Scientist: The target is a bacterial protein containing a polymerase nucleotidyl transferase domain. Its site for our nanobody spans strands, flanking helices and loops.

The target sequence is: MKTSIDKAREYADVLRTKLGARLMSVVLFGSQARGDAREGSDYDFLVVVDKRTQDVREAVLDAGVEMLNRYDQLFGALLYSEAEWQESRRFPIGWNIQREGIVL

The starting nanobody is: DVQLVESGGGLVQPGGSLRLSCAASGRTFSKYYMGWFRQAPGKEREFVVAITSDGNTYDAVSLEGRFTISRDNAKNTVYLQINSLRPEDTAVYYCASLLYIPADLSEVEEGAAYWGQGTLVTVSS

Structure prediction before any mutation:
């Protein structure tokens, strides 16, 4: 039996396998992180990488497809480089993720 | 399998408004991240607006807020409201499902997994 957090960790593990050292952080946020998700709700992640190169973009796309195939649920991501994330922390989206997010 | 079908395009006059629809079919589609893109003749396809599963919207800065995305999950449909239409808005409009949204909104297309066939909007000069 898999919980919401178990599936979220599985997505993070798929990302780590594909990205290795390029992956800086994975943070679950949104309804799954708050605990108010309904059955079948999508997952929302902040995915921070060193740089958003072609191979990184392809890996993140492939990770999302793998999870969609496994669970028929969207594991959606906001994909940021580390520099882009540092800029975004000063805005409401950054505040919400920092407040409610679960670092995986 | 996910299918996206756009509709609502047509001929409109400058200053007018138009609402496009994107009907989705397939299991569990109702909460995908969704986006609208457009391609004017002779130009590259460009991002217009996107909506996440939790309702946050992201729009291209150059479009001055004239484009509004909304969704009706019960109908598996996403809408694009276009106001104050200009001749340069003439394009084929596409909806897409997105697996991710990058920080640089000029590059949102990189996250698209499934695309519709497009619907033509013509704004007469």
């Amino acid at each position: 039996m898999k919980t919401s957090i178990d599936k979220a960790r599985e997505y993070a593990d798929v990302l780590r396998t594909k990205l290795g050292a390029r992956l800086m952080s994975v943070v679950l946020f949104g309804s799954q992180a708050r605990g108010d998700a309904r059955e079948g709700s999508d997952y929302d992640f902040l995915v921070v990488v060193d740089k958003r190169t072609q191979d990184v973009r392809e890996a993140v796309l492939d990770a999302g497809v793998e999870m969609l195939n496994r669970y028929d649920q969207l594991f959606g991501a906001l994909l940021y480089s580390e520099a882009e994330w540092q800029e975004s922390r000063r805005f409401p989206i950054g505040w919400n993720i920092q407040r409610e997010g679960i670092v995986l | 399998d996910v299918q996206l079908v756009e509709s609502g395009g047509g001929l409109v006059q400058p200053g007018g408004s138009l609402r496009l629809s994107c009907a989705a079919s397939g299991r569990t589609f109702s909460k995908y991240y969704m986006g609208w893109f457009r391609q004017a003749p002779g130009k590259e396809r460009e991002f217009v607006v996107a909506i996440t599963s939790d309702g946050n919207t992201y729009d291209a800065v150059s479009l001055e807020g004239r484009f509004t995305i909304s969704r009706d999950n019960a109908k598996n449909t996403v809408y694009l409201q276009i106001n104050s239409l200009r001749p340069e808005d003439t394009a084929v409009y596409y909806c897409a499902s997105l697996l991710y949204i990058p920080a640089d909104l000029s590059e949102v297309e990189e996250g698209a997994a499934y695309w519709g066939q497009g619907t033509l909007v013509t704004v007469s000069s």

Colleague: All structures and shifts in binding here are computed, not measured. Numbering runs sequentially along each chain, without an antibody scheme.

Scientist: What does changing the binder's E to S at position 110, in CDR3, do?

Colleague: It gives a predicted gain and becomes the running best. Glutamate forms salt bridges with target R52 and R57, while serine only rests against R57. Losing salt bridges doesn't explain the improvement.

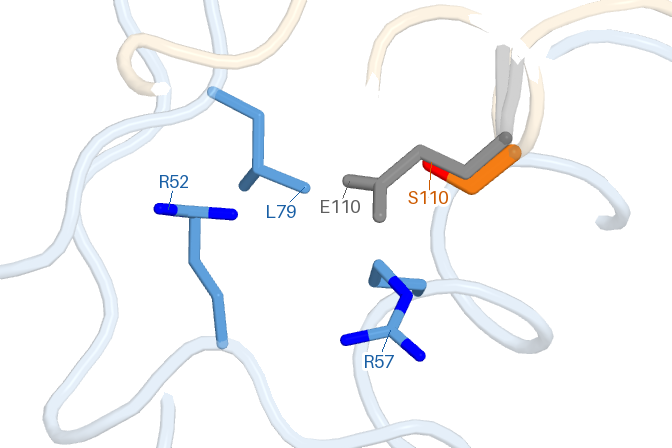
E to S at position 110, with the old side chain gray, the new one orange, and target R52, R57 and L79 blue. Only one of the repeated predictions is pictured each time, with dashes for its possible hydrogen bonds; only those that persist from model to model count as bonds in the text.

Scientist: On that design, what about S to N at position 30, A to E at 103 and D to S at 104?

Colleague: A large predicted loss, with no reliable pose. Binder S30 and D104 only graze the target, but A103 has a backbone hydrogen bond to target L79 and sits against Y80 and E84. Glutamate might repel E84, though no change is isolated.

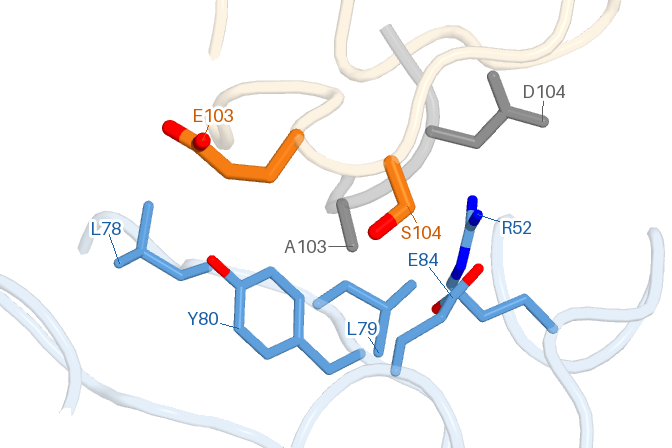
A to E at position 103 and D to S at 104, with target R52, L79, Y80 and E84.

Scientist: And Y to F at position 58, in CDR2?

Colleague: Predicted binding is essentially unchanged, so tyrosine stays. Either ring just brushes target L78, suggesting the hydroxyl contributes little.

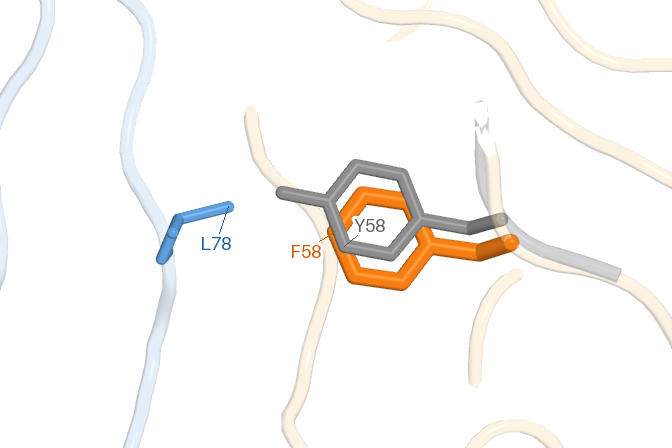
Y to F at position 58, with target L78.

Scientist: How about R to W at position 27, Y to W at 100 and S to R at 110?

Colleague: The predicted loss is large, and the variant cannot be confidently placed. Binder Y100 nestles among target R57, V60, L61, A77 and L79, where tryptophan may be too big. Arginine at 110 could also repel target R57, while binder R27 has little contact to lose. The cause remains uncertain.

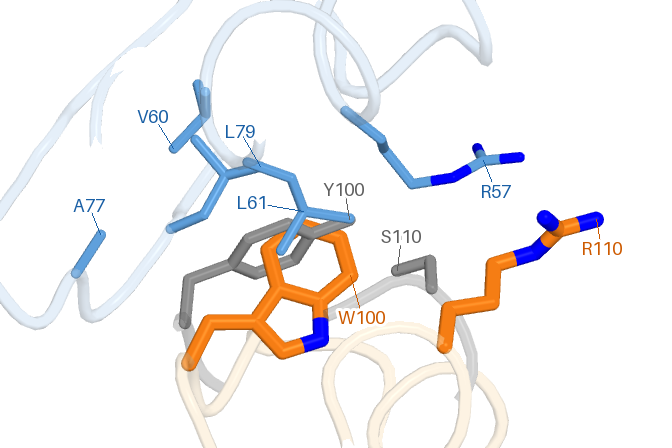
Y to W at position 100 and S to R at 110, with target R57, V60, L61, A77 and L79.

Scientist: Y to F at position 33, S to Y at 53 and S to N at 110?

Colleague: Together they bring a large predicted loss and no dependable pose. In the running best, binder Y33 and S53 hydrogen-bond to target D44 and D42 respectively. Removing one hydroxyl and moving the other onto a bulky ring may spoil that polar fit, though position 110 could contribute.

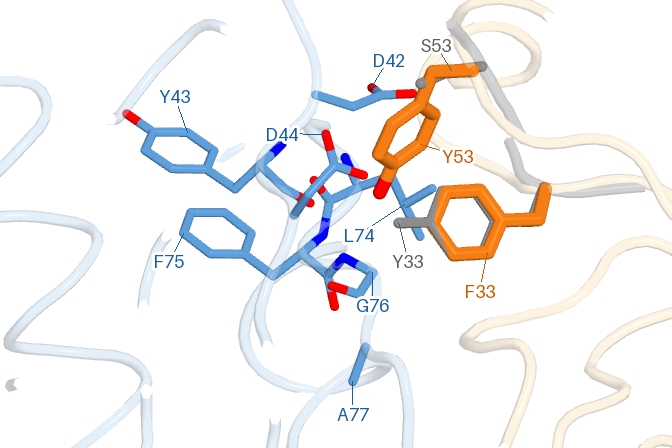
Y to F at position 33 and S to Y at 53, overlaid on the earlier pose, with target D42, D44 and L74.

Scientist: What happens with L to F at position 98, in CDR3?

Colleague: That is a predicted loss. Both side chains only skim target L74, and binder S53 even picks up a hydrogen bond to target D44, so the contacts offer no explanation.

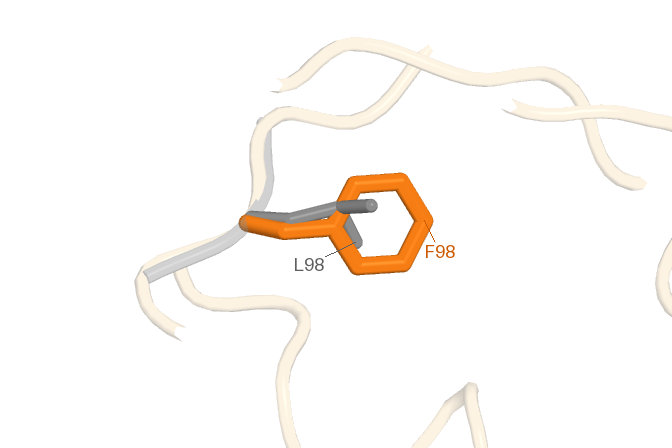
L to F at position 98, with no target residue near enough to draw.

Scientist: And Y to F at position 100?

Colleague: This predicted gain makes it the running best. The ring keeps the same five target neighbours, although binder P102 loses its packing against target R52. With V60, L61, A77 and L79 lining it, this target patch probably prefers a ring without a polar hydroxyl.

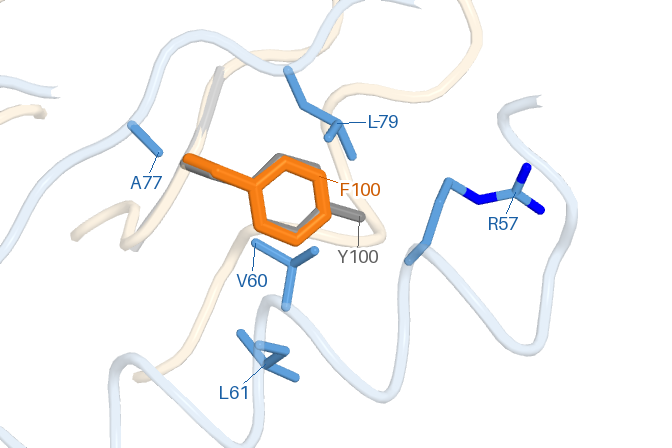
Y to F at position 100, with target R57, V60, L61, A77 and L79.

Scientist: What of Y to W at position 32, L to R at 99 and S to P at 110?

Colleague: The variant shows a large predicted loss, and its placement is unresolved. Binder L99 lies against target L61, G64 and V65 and pairs its backbone with A77. A charge plausibly suits that nonpolar surface poorly, but the larger ring at 32 could also matter, as could proline removing serine's hydrogen bond to target R57.

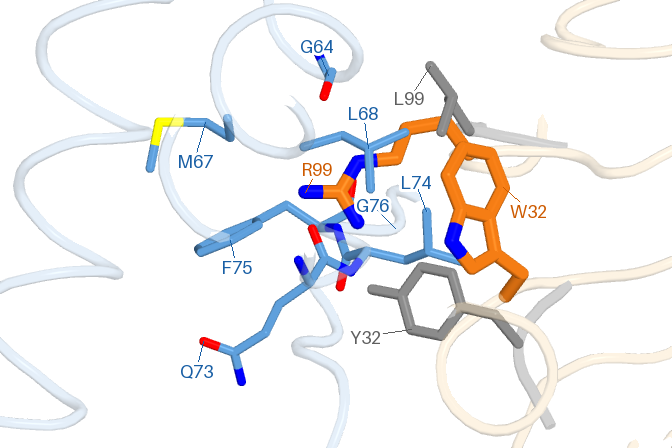
L to R at position 99 and Y to W at 32, overlaid on the earlier pose, with target G64, L68 and L74.

Scientist: Y to S at position 32, Y to F at 58 and S to E at 110?

Colleague: A predicted gain, and all three carry forward. Binder S32 keeps contact with target L74 and adds a backbone hydrogen bond to D42. Binder F58 now meets target L78 more fully, and the restored E110 forms a salt bridge with target R57. Binder D54 gains one with target R34, though it also nears the like-charged E100. No single change can take the credit, especially as serine outdoes glutamate at 110 in the starting design.

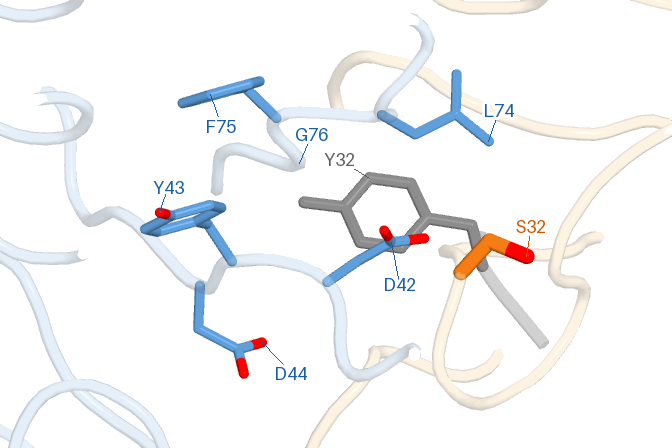
Y to S at position 32, with target D42, D44 and L74.

Scientist: How does A to G at position 103 fare?

Colleague: It comes out about level in predicted binding, so alanine stays. Glycine gives up contact with target Y80 and E84 but keeps the backbone bond to L79, while binder P102 regains target R52. The methyl group seems dispensable.

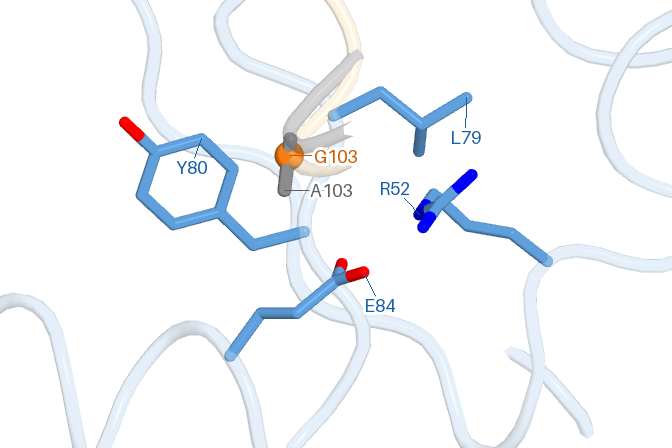
A to G at position 103, with target R52, L79, Y80 and E84.

Scientist: And that change alongside S to T at position 53 and P to A at 102?

Colleague: The combination yields a predicted loss. Binder T53 hydrogen-bonds to target D44, and binder A102 and I101 meet target R52 and L78, but binder S32 loses its bond to target D42. Since glycine alone is neutral, the cost may come from threonine's bulk or from a looser loop without proline.

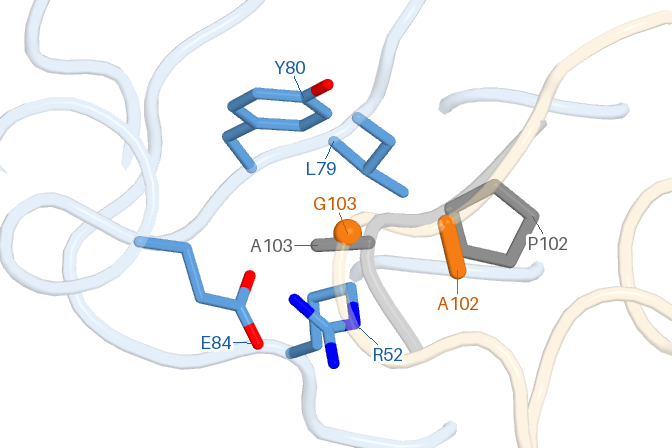
A to G at position 103 and P to A at 102, with target R52, L79, Y80 and E84.

Scientist: What about L to I at position 99, A to G at 103 and A to L at 113?

Colleague: With a predicted gain, this variant becomes the running best. Binder I99 retains target L61, G64, L74 and the backbone bond to A77, but leaves V65. Binder L113 lightly reaches target V65 and L68, where alanine has no steady contact, and binder G103 keeps its backbone bond. A better nonpolar fit is plausible, but the contributions aren't separated.

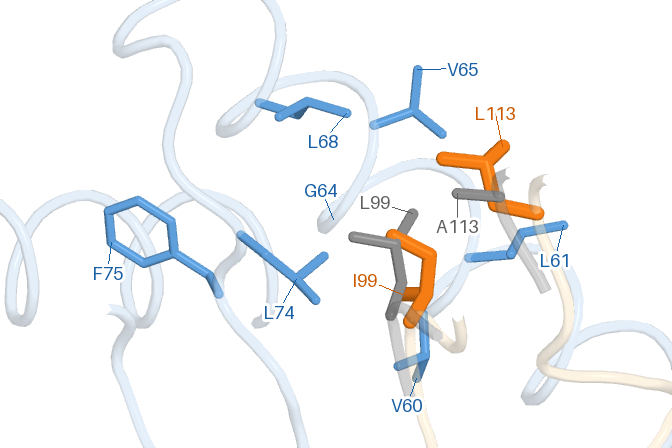
L to I at position 99 and A to L at 113, with target L61, G64, V65, L68 and L74.

Scientist: F to I at position 58?

Colleague: The result is a predicted loss. Phenylalanine leans on target L78, which isoleucine hardly reaches, so being hydrophobic is apparently not enough without the ring's length.

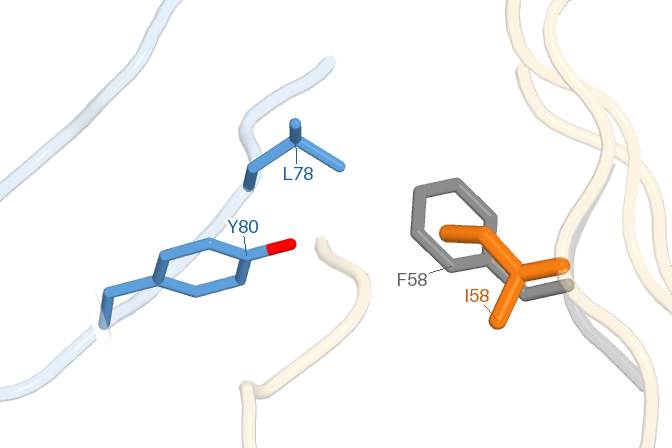
F to I at position 58, with target L78 and Y80.

Scientist: How about K to R at position 31, D to Y at 54 and G to V at 111?

Colleague: They produce a large predicted loss. Tyrosine contacts target F29, G30 and N96 and hydrogen-bonds to E100, but forfeits aspartate's salt bridge with R34. Binder I99 also loses target G64 and its backbone bond to A77. Positions 31 and 111 remain marginal contacts. The lost bonds may explain the result, without showing which change is responsible.

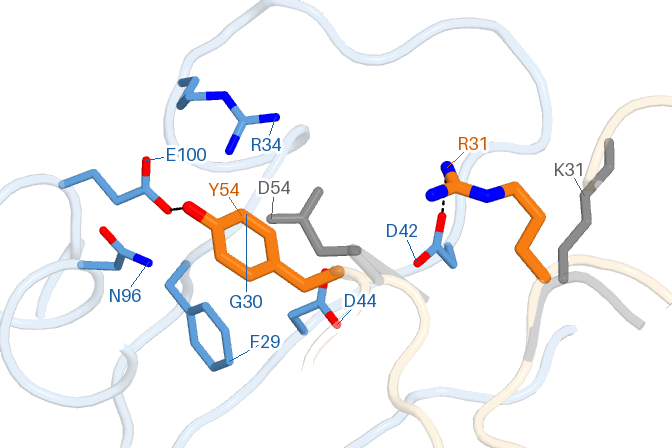
D to Y at position 54 and K to R at 31, with target F29, G30, R34, D42 and E100.

Scientist: F to R at position 29, L to Y at 98 and G to L at 103?

Colleague: Here the predicted loss is large, and no trustworthy pose emerges. Binder F29 and L98 scarcely meet target L74, so they may instead support the binder's loops. Leucine at 103 might also disturb the backbone pairing with target L79.

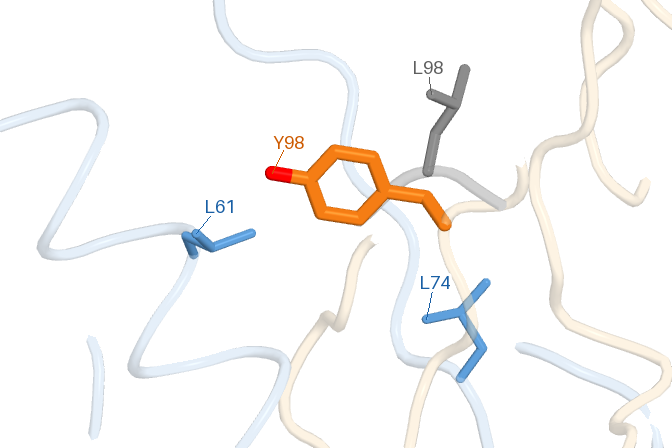
L to Y at position 98, overlaid on the earlier pose, with target L61 and L74.

Scientist: And L to Y at position 113?

Colleague: Predicted binding holds steady, and leucine stays. Tyrosine makes fuller contact with target V65 and L68, so extra packing there doesn't necessarily pay.

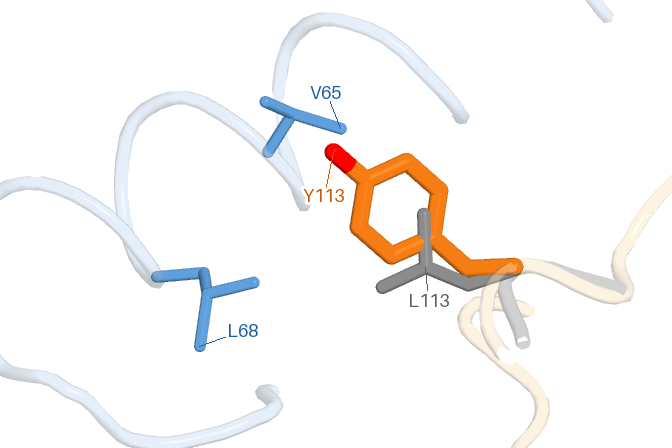
L to Y at position 113, with target V65 and L68.

Scientist: What does G to R at position 103 do?

Colleague: It causes a large predicted loss. Arginine lies against target Y80 and E84, but the backbone bond to L79 disappears. Alanine and glycine both keep it, suggesting that a small residue lets the backbones pair.

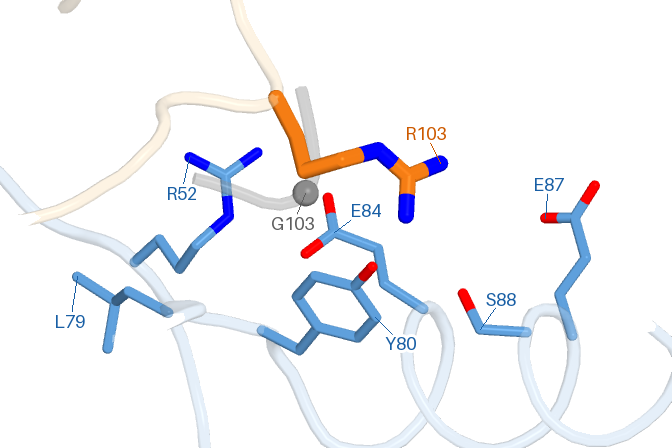
G to R at position 103, with target L79, Y80 and E84.

Scientist: Which design is best overall?

Colleague: The one carrying S32, F58, I99, F100, G103 and L113, with position 110 back to glutamate. It shows a large predicted gain over the start and a confidently modelled interface.

Its sequence is: DVQLVESGGGLVQPGGSLRLSCAASGRTFSKSYMGWFRQAPGKEREFVVAITSDGNTFDAVSLEGRFTISRDNAKNTVYLQINSLRPEDTAVYYCASLIFIPGDLSEVEEGALYWGQGTLVTVSS

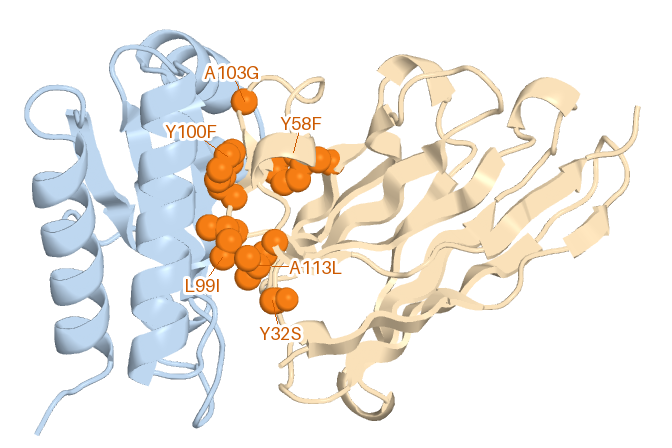
The final complex, with the target pale blue, the binder pale orange and side chains that differ from the start as orange spheres.

Scientist: So what does this target want from a binder?

Colleague: The predictions favor a CDR3 whose backbone at 99, 101 and 103 pairs with the target strand at A77 and L79. That goes with a branched nonpolar residue at 99, phenylalanine at 100 and glycine or alanine at 103, while binder E107 meets target R52 and R57.

In the other loops, the favored design has Y33 bonding to target D44, small S32 and S53 beside target D42, D54 paired with target R34, and a ring at 58 against target L78. Several of these preferences rest only on combined changes or modelled contacts.

The predictions argue most directly against arginine at 103, phenylalanine at 98 and isoleucine at 58, and more tentatively against charge at 99 or extra bulk at 53, 54 and 100. Above all, they favor keeping the backbone pairing over adding side-chain contact.